Researcher: Our site on the large ribosomal subunit protein bL21 from Katanobacteria has greasy strands bordered by loops and polar groups. How can a small helical binder cover such a surface without stranding charges or hydrogen-bonding groups?

Target: MEYAVLQINEKQYIVEKDKEYKVDKLHSMEGEILTFDSVLLYVNGETVEIGKPFANLSINATVVKHARSPKVVGMVYKAKGHRRSYGHRQDYTVLKVTDFTHTT

Starting 88-residue minibinder: DMTLDEVLDRLRGIVRKFFAGSPLVREGERLFNDIRRYFLNGDYDMPGIILANFSRKLMANPKPKDEPRVEKRLKAAIVHDFRAVMEQ

The predicted pose of the binder on its target:
């Protein structure tokens, strides 16, 4: 199994090749190919590369779309009667992770 | 094969053995408790993120002679123990 822990701005995401992920809004255009170098951990089968401070790996991703989520607080809050998050929605970007490219 | 608690105990052992006297020991105990809490609540991503960040911090701080042994132990814990438990 091949995956990486990718840092984008102040958040981290576990990503796999050929999958899509919602990330905090980026300002890149839809269809743009982005290259990320802030890889904290890389795993491929029995191979592990722990970042020092980053792994020797770049991750390519395509910007699929920009959107805004409906405001959904955690299920526990809804179940416990915390039902009010008036109209606040988070902007996000959907990335499709396409390639893991090792650097020397 | 291993339970989550057994994996976390292996990780605690690594930190206590190679980082004795460092604030990383207490920080590790907090983070491993957080990992357990996320896992029991059905969050399987946060444990991996926490472990990645802590592993990086550990790798920035070993005594030079110990670095290969720490790295080997952390890689084994991540690949063979932790990931297998998270996939269950």
């Amino acid at each position: 199994m091949e995956y990486a822990v990718l840092q984008i701005n102040e958040k981290q995401y576990i990503v796999e090749k050929d999958k899509e992920y919602k990330v905090d809004k980026l300002h890149s255009m839809e269809g743009e190919i982005l290259t990320f170098d802030s890889v904290l951990l890389y795993v491929n089968g029995e191979t592990v590369e722990i970042g020092k401070p980053f792994a020797n790996l770049s991750i390519n991703a395509t910007v699929v779309k920009h959107a805004r989520s409906p405001k959904v607080v955690g299920m526990v809050y809804k179940a416990k009667g915390h039902r009010r998050s008036y109209g606040h929605r988070q902007d996000y970007t959907v990335l499709k992770v396409t390639d893991f490219t090792h650097t020397t | 094969d291993m339970t989550l608690d057994e994996v976390l105990d292996r990780l605690r052992g690594i930190v206590r053995k190679f980082f004795a006297g460092s604030p990383l020991v207490r920080e590790g105990e907090r983070l491993f408790n957080d990992i357990r809490r996320y896992f029991l609540n059905g969050d399987y991503d946060m444990p991996g993120i926490i472990l990645a960040n802590f592993s990086r911090k550990l790798m920035a701080n070993p005594k030079p002679k110990d670095e290969p042994r720490v790295e080997k132990r952390l890689k084994a814990a991540i690949v063979h123990d932790f990931r297998a438990v998270m996939e269950q």

Modeller: The binder meets it with its third and fourth helices. All structures and outcomes here come from computation, not experiment. Changes are always in the binder, and each mutant is compared with the parent sequence, the best design so far.

Researcher: Take I49N with R56K. In helix 3, I49 rests on target Q12 and I14, while R56 lies against target L40 and G51 and hydrogen-bonds to the P53 backbone.

Modeller: The pair is predicted to be strongly deleterious, with no reliable placement. Asparagine gives up nonpolar surface and lysine lacks arginine's broad hydrogen-bonding tip, so either could be responsible.

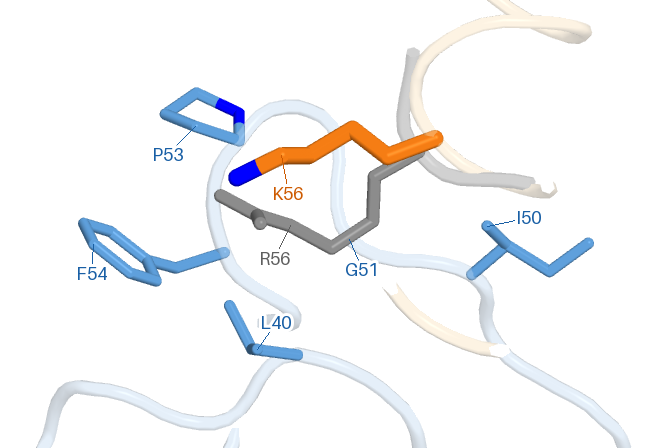
R56K near target L40, G51 and P53, with the old side chain gray, the new one orange and target residues blue. Each close-up shows one of several predicted models, with close polar atoms joined by dashes; the text goes by what most predictions agree on, which may be fewer bonds.

Researcher: What about R56L with E87L? Loop residue E87 only grazes target M1.

Modeller: This underperforms in silico. L87 packs on M1 and L56 on target L40, I50, G51 and P53, but binder S55 loses I50. Leucine cannot make the backbone hydrogen bond, which may be the cost.

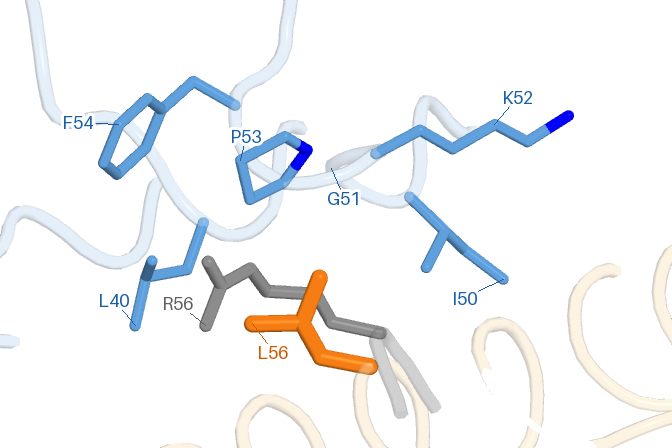
R56L beside target L40, I50, G51 and P53.

Researcher: And R56Q with E87I, at those same positions?

Modeller: That is predicted to be neutral, so the parent sequence stays. I87 touches target M1, while Q56 packs on P53 and keeps the backbone hydrogen bond. That bond may matter more than the positive charge.

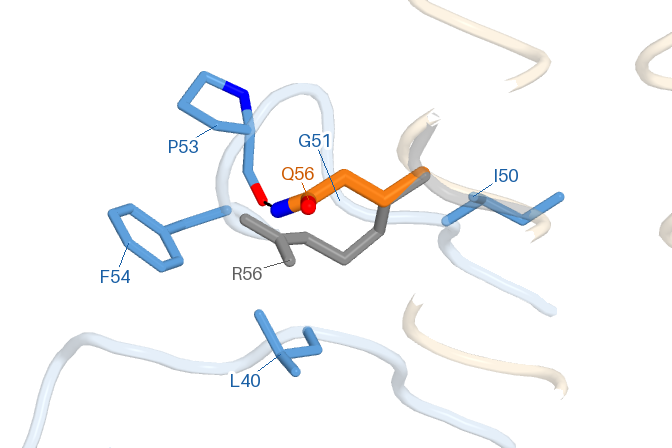
R56Q beside target L40, G51 and P53.

Researcher: In helix 4, R73 has no lasting target contact and V79 leans on target V48. What do R73Q and V79G do?

Modeller: The modelled interaction gets stronger, and both enter the parent sequence. Q73 makes no steady contact either, and G79 just brushes target V43, G45 and V48. Removing bulk may let the helix settle, though neither change is isolated.

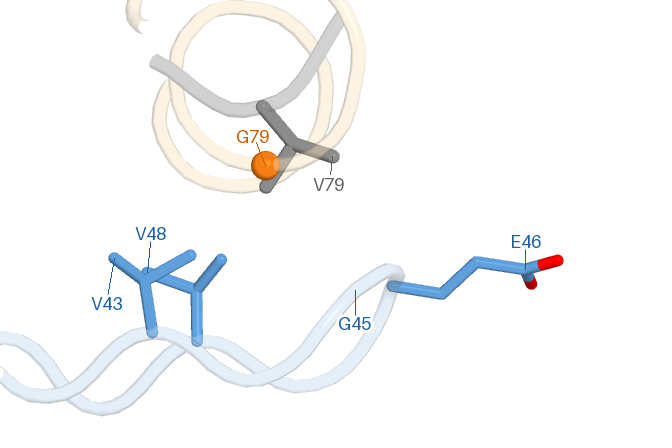
V79G near target V43, G45 and V48.

Researcher: Consider K75L with E87A. K75 packs on target V48 and hydrogen-bonds to its backbone, and E87 now sits near the like-charged target E16.

Modeller: They are computed to be highly unfavorable, leaving the pose uncertain. Losing lysine's hydrogen bond may outweigh any relief from repulsion.

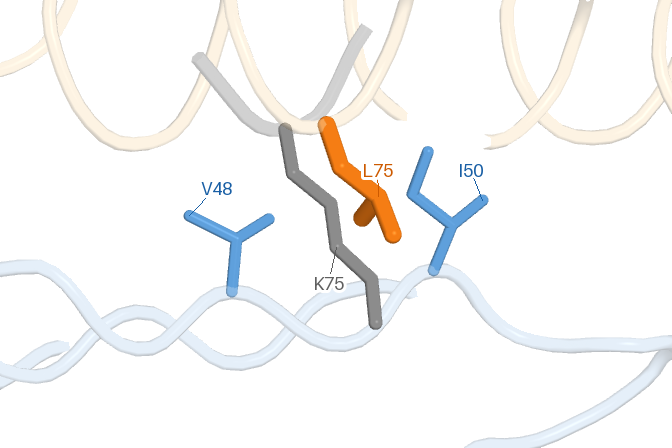
K75L beside target V48 and I50.

Researcher: How about A52V with G79K? A52 sits on target V5 and L41, and G79 skims the surface around V48.

Modeller: The modelled interaction gets much weaker. V52 keeps the same partners and K79 forms a salt bridge with target E46. Binder K75 gains I50 and M86 gains I14, but S55 and L74 lose I50, and R56 loses G51. Added bulk at either position may shift the helices.

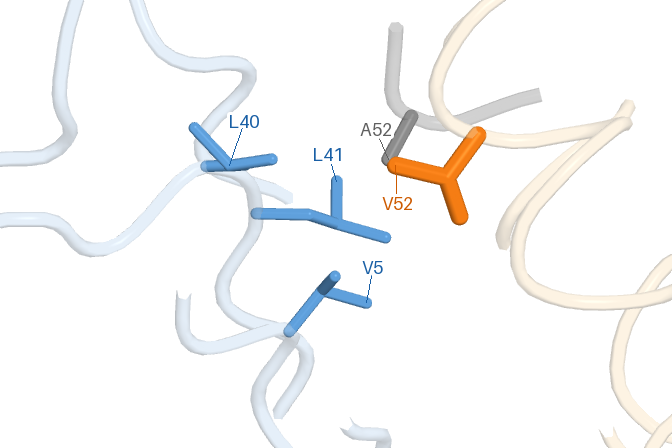
A52V against target V5, L40 and L41.

Researcher: Suppose we make I49L, over target Q12 and I14, and R56Y, by the P53 backbone.

Modeller: That underperforms badly in silico, without a dependable pose. Leucine branches differently from isoleucine, and a rigid ring may not reproduce arginine's reach.

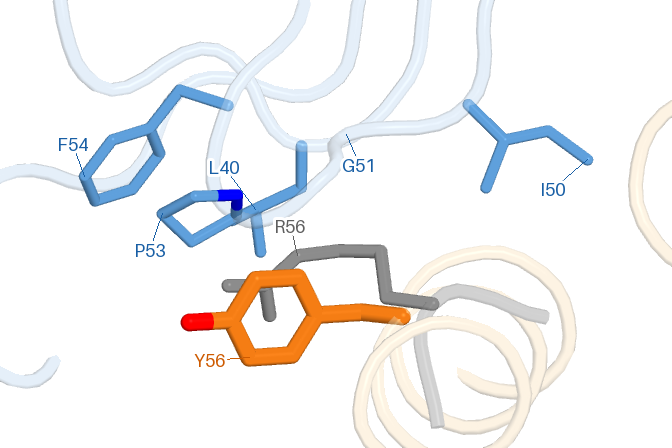
R56Y near target L40, G51 and P53.

Researcher: What of R56F at that site, together with Y44F? Loop residue Y44 lightly touches target I14.

Modeller: The mutant is predicted to be strongly deleterious. F44 still grazes I14, while F56 packs on target K52 and P53 with no hydrogen bond. As with leucine, packing seems a poor substitute.

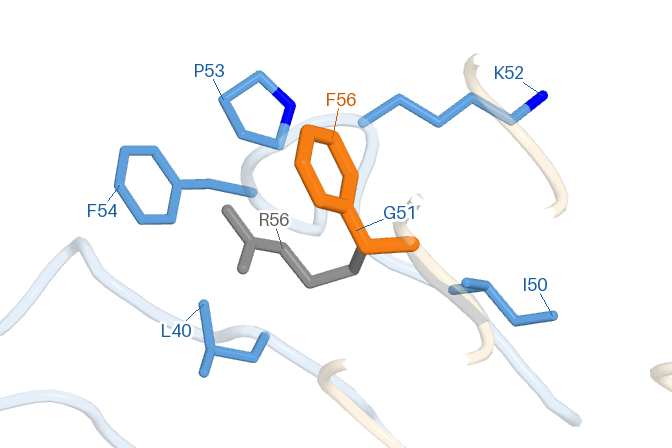
R56F beside target K52 and P53.

Researcher: M59 in helix 3 covers target I50, and H80 in helix 4 touches target E46. How do M59H and H80S fare?

Modeller: They are computed to be very unfavorable. H59 meets I50 and K52, S80 has no steady partner, binder S55 loses I50, and binder E71 loses its salt bridge to K52. Histidine may disturb that corner, although the lost E46 contact could also count.

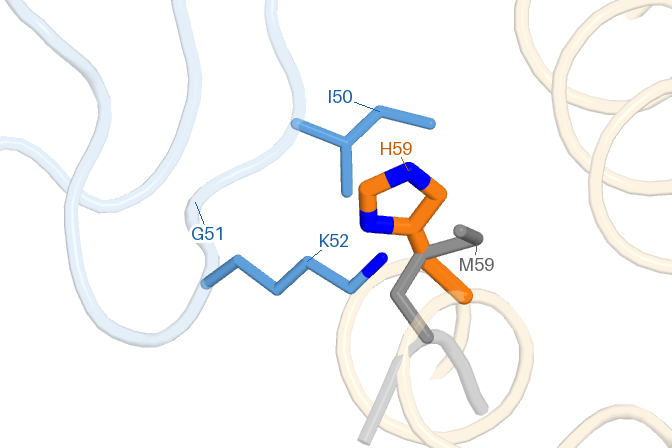
M59H near target I50, G51 and K52.

Researcher: Take L74V and K75R. L74 packs on target I50, and K75 holds V48 and its backbone.

Modeller: The modelled interaction gets far weaker, with no convincing arrangement. Valine is shorter and less suited to helices, and arginine's wider tip may not fit where lysine does.

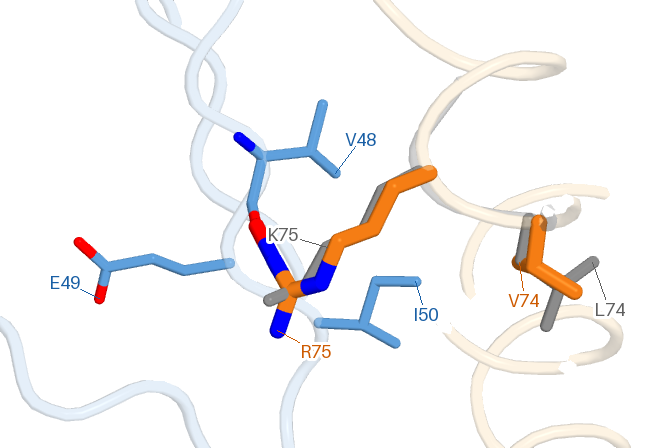
K75R and L74V near target V48, E49 and I50.

Researcher: And M59D with H80R, the positions facing target I50 and E46?

Modeller: This underperforms by a wide margin in silico, and its placement is unresolved. Aspartate puts a charge against a greasy side chain, which any attraction between arginine and E46 may not repay.

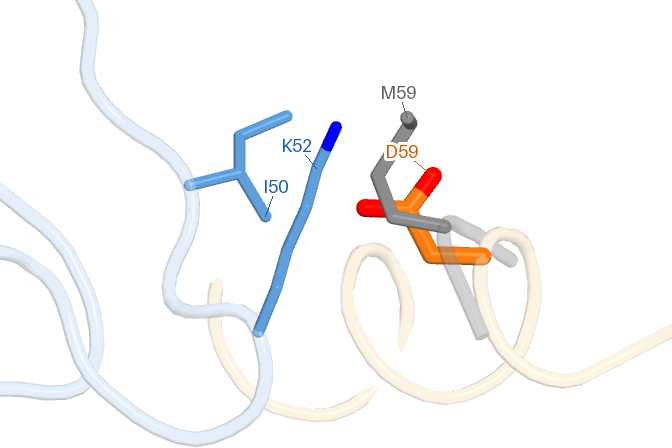
M59D near target I50 and K52.

Researcher: N53 in helix 3 brushes target Q12 and L40, and E71 in helix 4 pairs with target K52. What about N53D and E71W?

Modeller: They are predicted to be strongly deleterious, yielding no trustworthy pose. Tryptophan cannot form the salt bridge, and aspartate may sit poorly near L40.

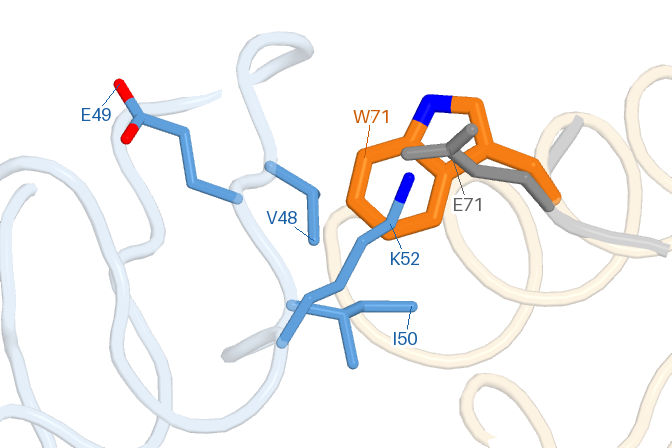
E71W, overlaid on the parent sequence's pose, near target I50 and K52.

Researcher: What if N53Q, by target Q12, accompanies R56W, by P53?

Modeller: That is computed to be highly unfavorable, and the binder finds no clear position. Every mutant with an aromatic residue at 56 fares badly, suggesting a poor fit, though each carries another change.

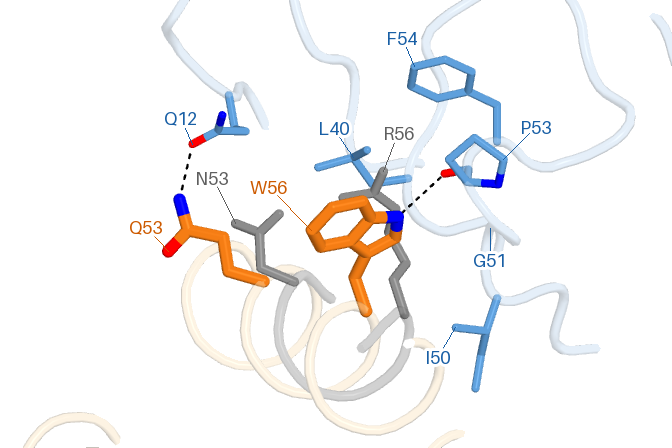
R56W and N53Q near target Q12, L40 and P53.

Researcher: Consider E71N and K75A, whose old side chains bond to target K52 and the V48 backbone.

Modeller: The modelled interaction gets much weaker, and the pose is doubtful. Removing both polar links probably leaves helix 4 poorly anchored.

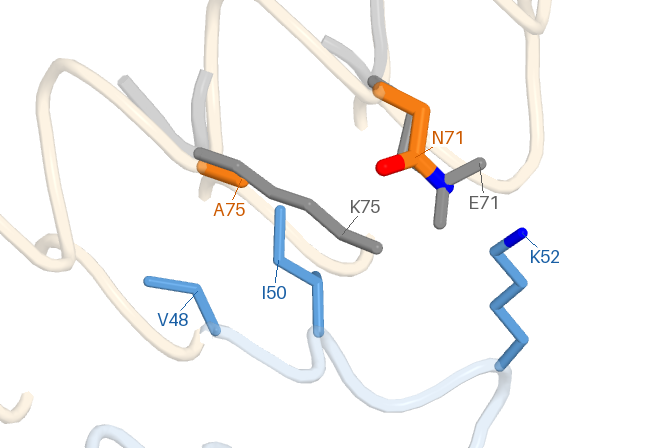
K75A and E71N, overlaid on the parent sequence's pose, near target V48, I50 and K52.

Researcher: How about Y44K with N53R? The old residues only skim the target, Y44 at I14 and N53 at Q12 and L40.

Modeller: The pair outperforms in silico and joins the parent sequence. K44 still grazes I14, R53 packs on Q12, and binder R56 and K75 gain packing on P53 and I50, respectively. Arginine's reach may help, but the credit cannot be divided.

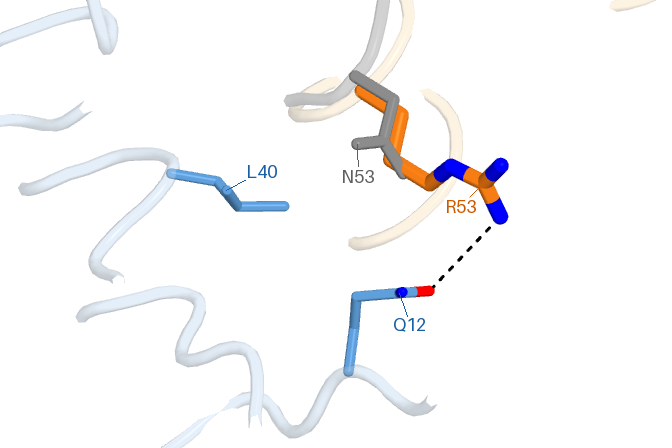
N53R beside target Q12 and L40.

Researcher: What do D1S and D81V do? D1 is at the binder's N-terminus and D81 in helix 4, neither in steady contact with the target.

Modeller: They are predicted to be strongly beneficial and are carried forward. Neither new residue makes steady contact, but binder F82 now packs on target Y3, L41 and V43, while R53 loses Q12 and R83 loses M1. Valine might help seat its neighbor F82, although the contacts do not establish the cause.

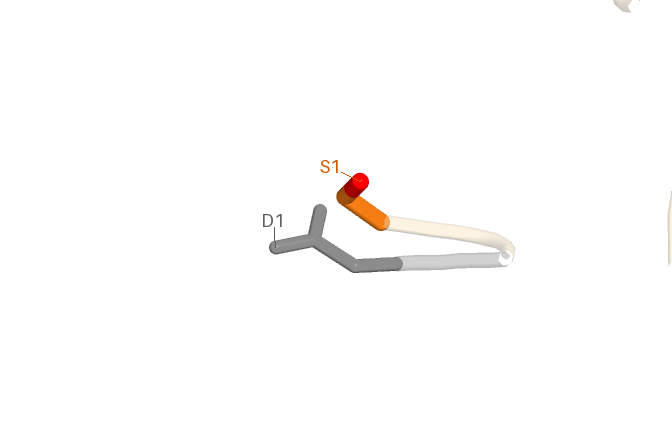
D1S, with no target residue close enough to be drawn.

Researcher: Which design comes out best overall?

Modeller: That last mutant, carrying D1S, Y44K, N53R, R73Q, V79G and D81V. It far outperforms the start in silico, with a confidently modelled interface.

Final design: SMTLDEVLDRLRGIVRKFFAGSPLVREGERLFNDIRRYFLNGDKDMPGIILARFSRKLMANPKPKDEPRVEKQLKAAIGHVFRAVMEQ

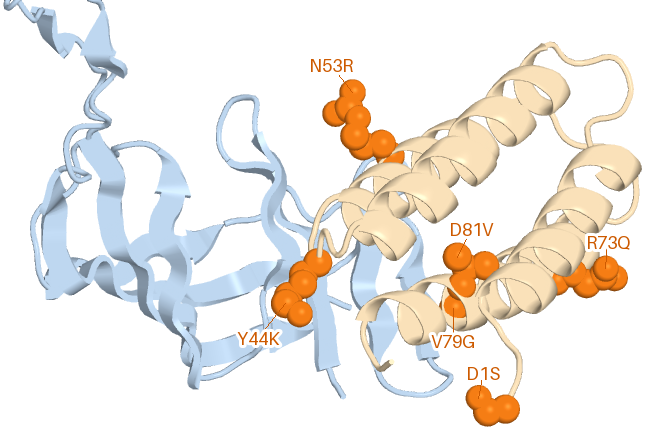
The final complex, with the target pale blue, the binder pale orange and side chains differing from the start as orange spheres.

Researcher: So what does this target want from a binder?

Modeller: The predictions favor nonpolar cover for its strands: binder I49 on Q12 and I14, a small A52 on V5 and L41, M59 on I50, I78 on L41, F82 across Y3, V5, I14, L41 and V43, and M86 on Y3 and I14. Around that, they favor arginine, or perhaps glutamine, at 56 to hydrogen-bond to the target's P53 backbone, glutamate at 71 for target K52, and lysine at 75 along target V48 and I50.

They disfavor aromatic or purely greasy residues at 56, polar replacements at 59, added bulk at 52 and 79 together, and replacing E71 or K75. Since all changes come in pairs, these single-position preferences remain inferences.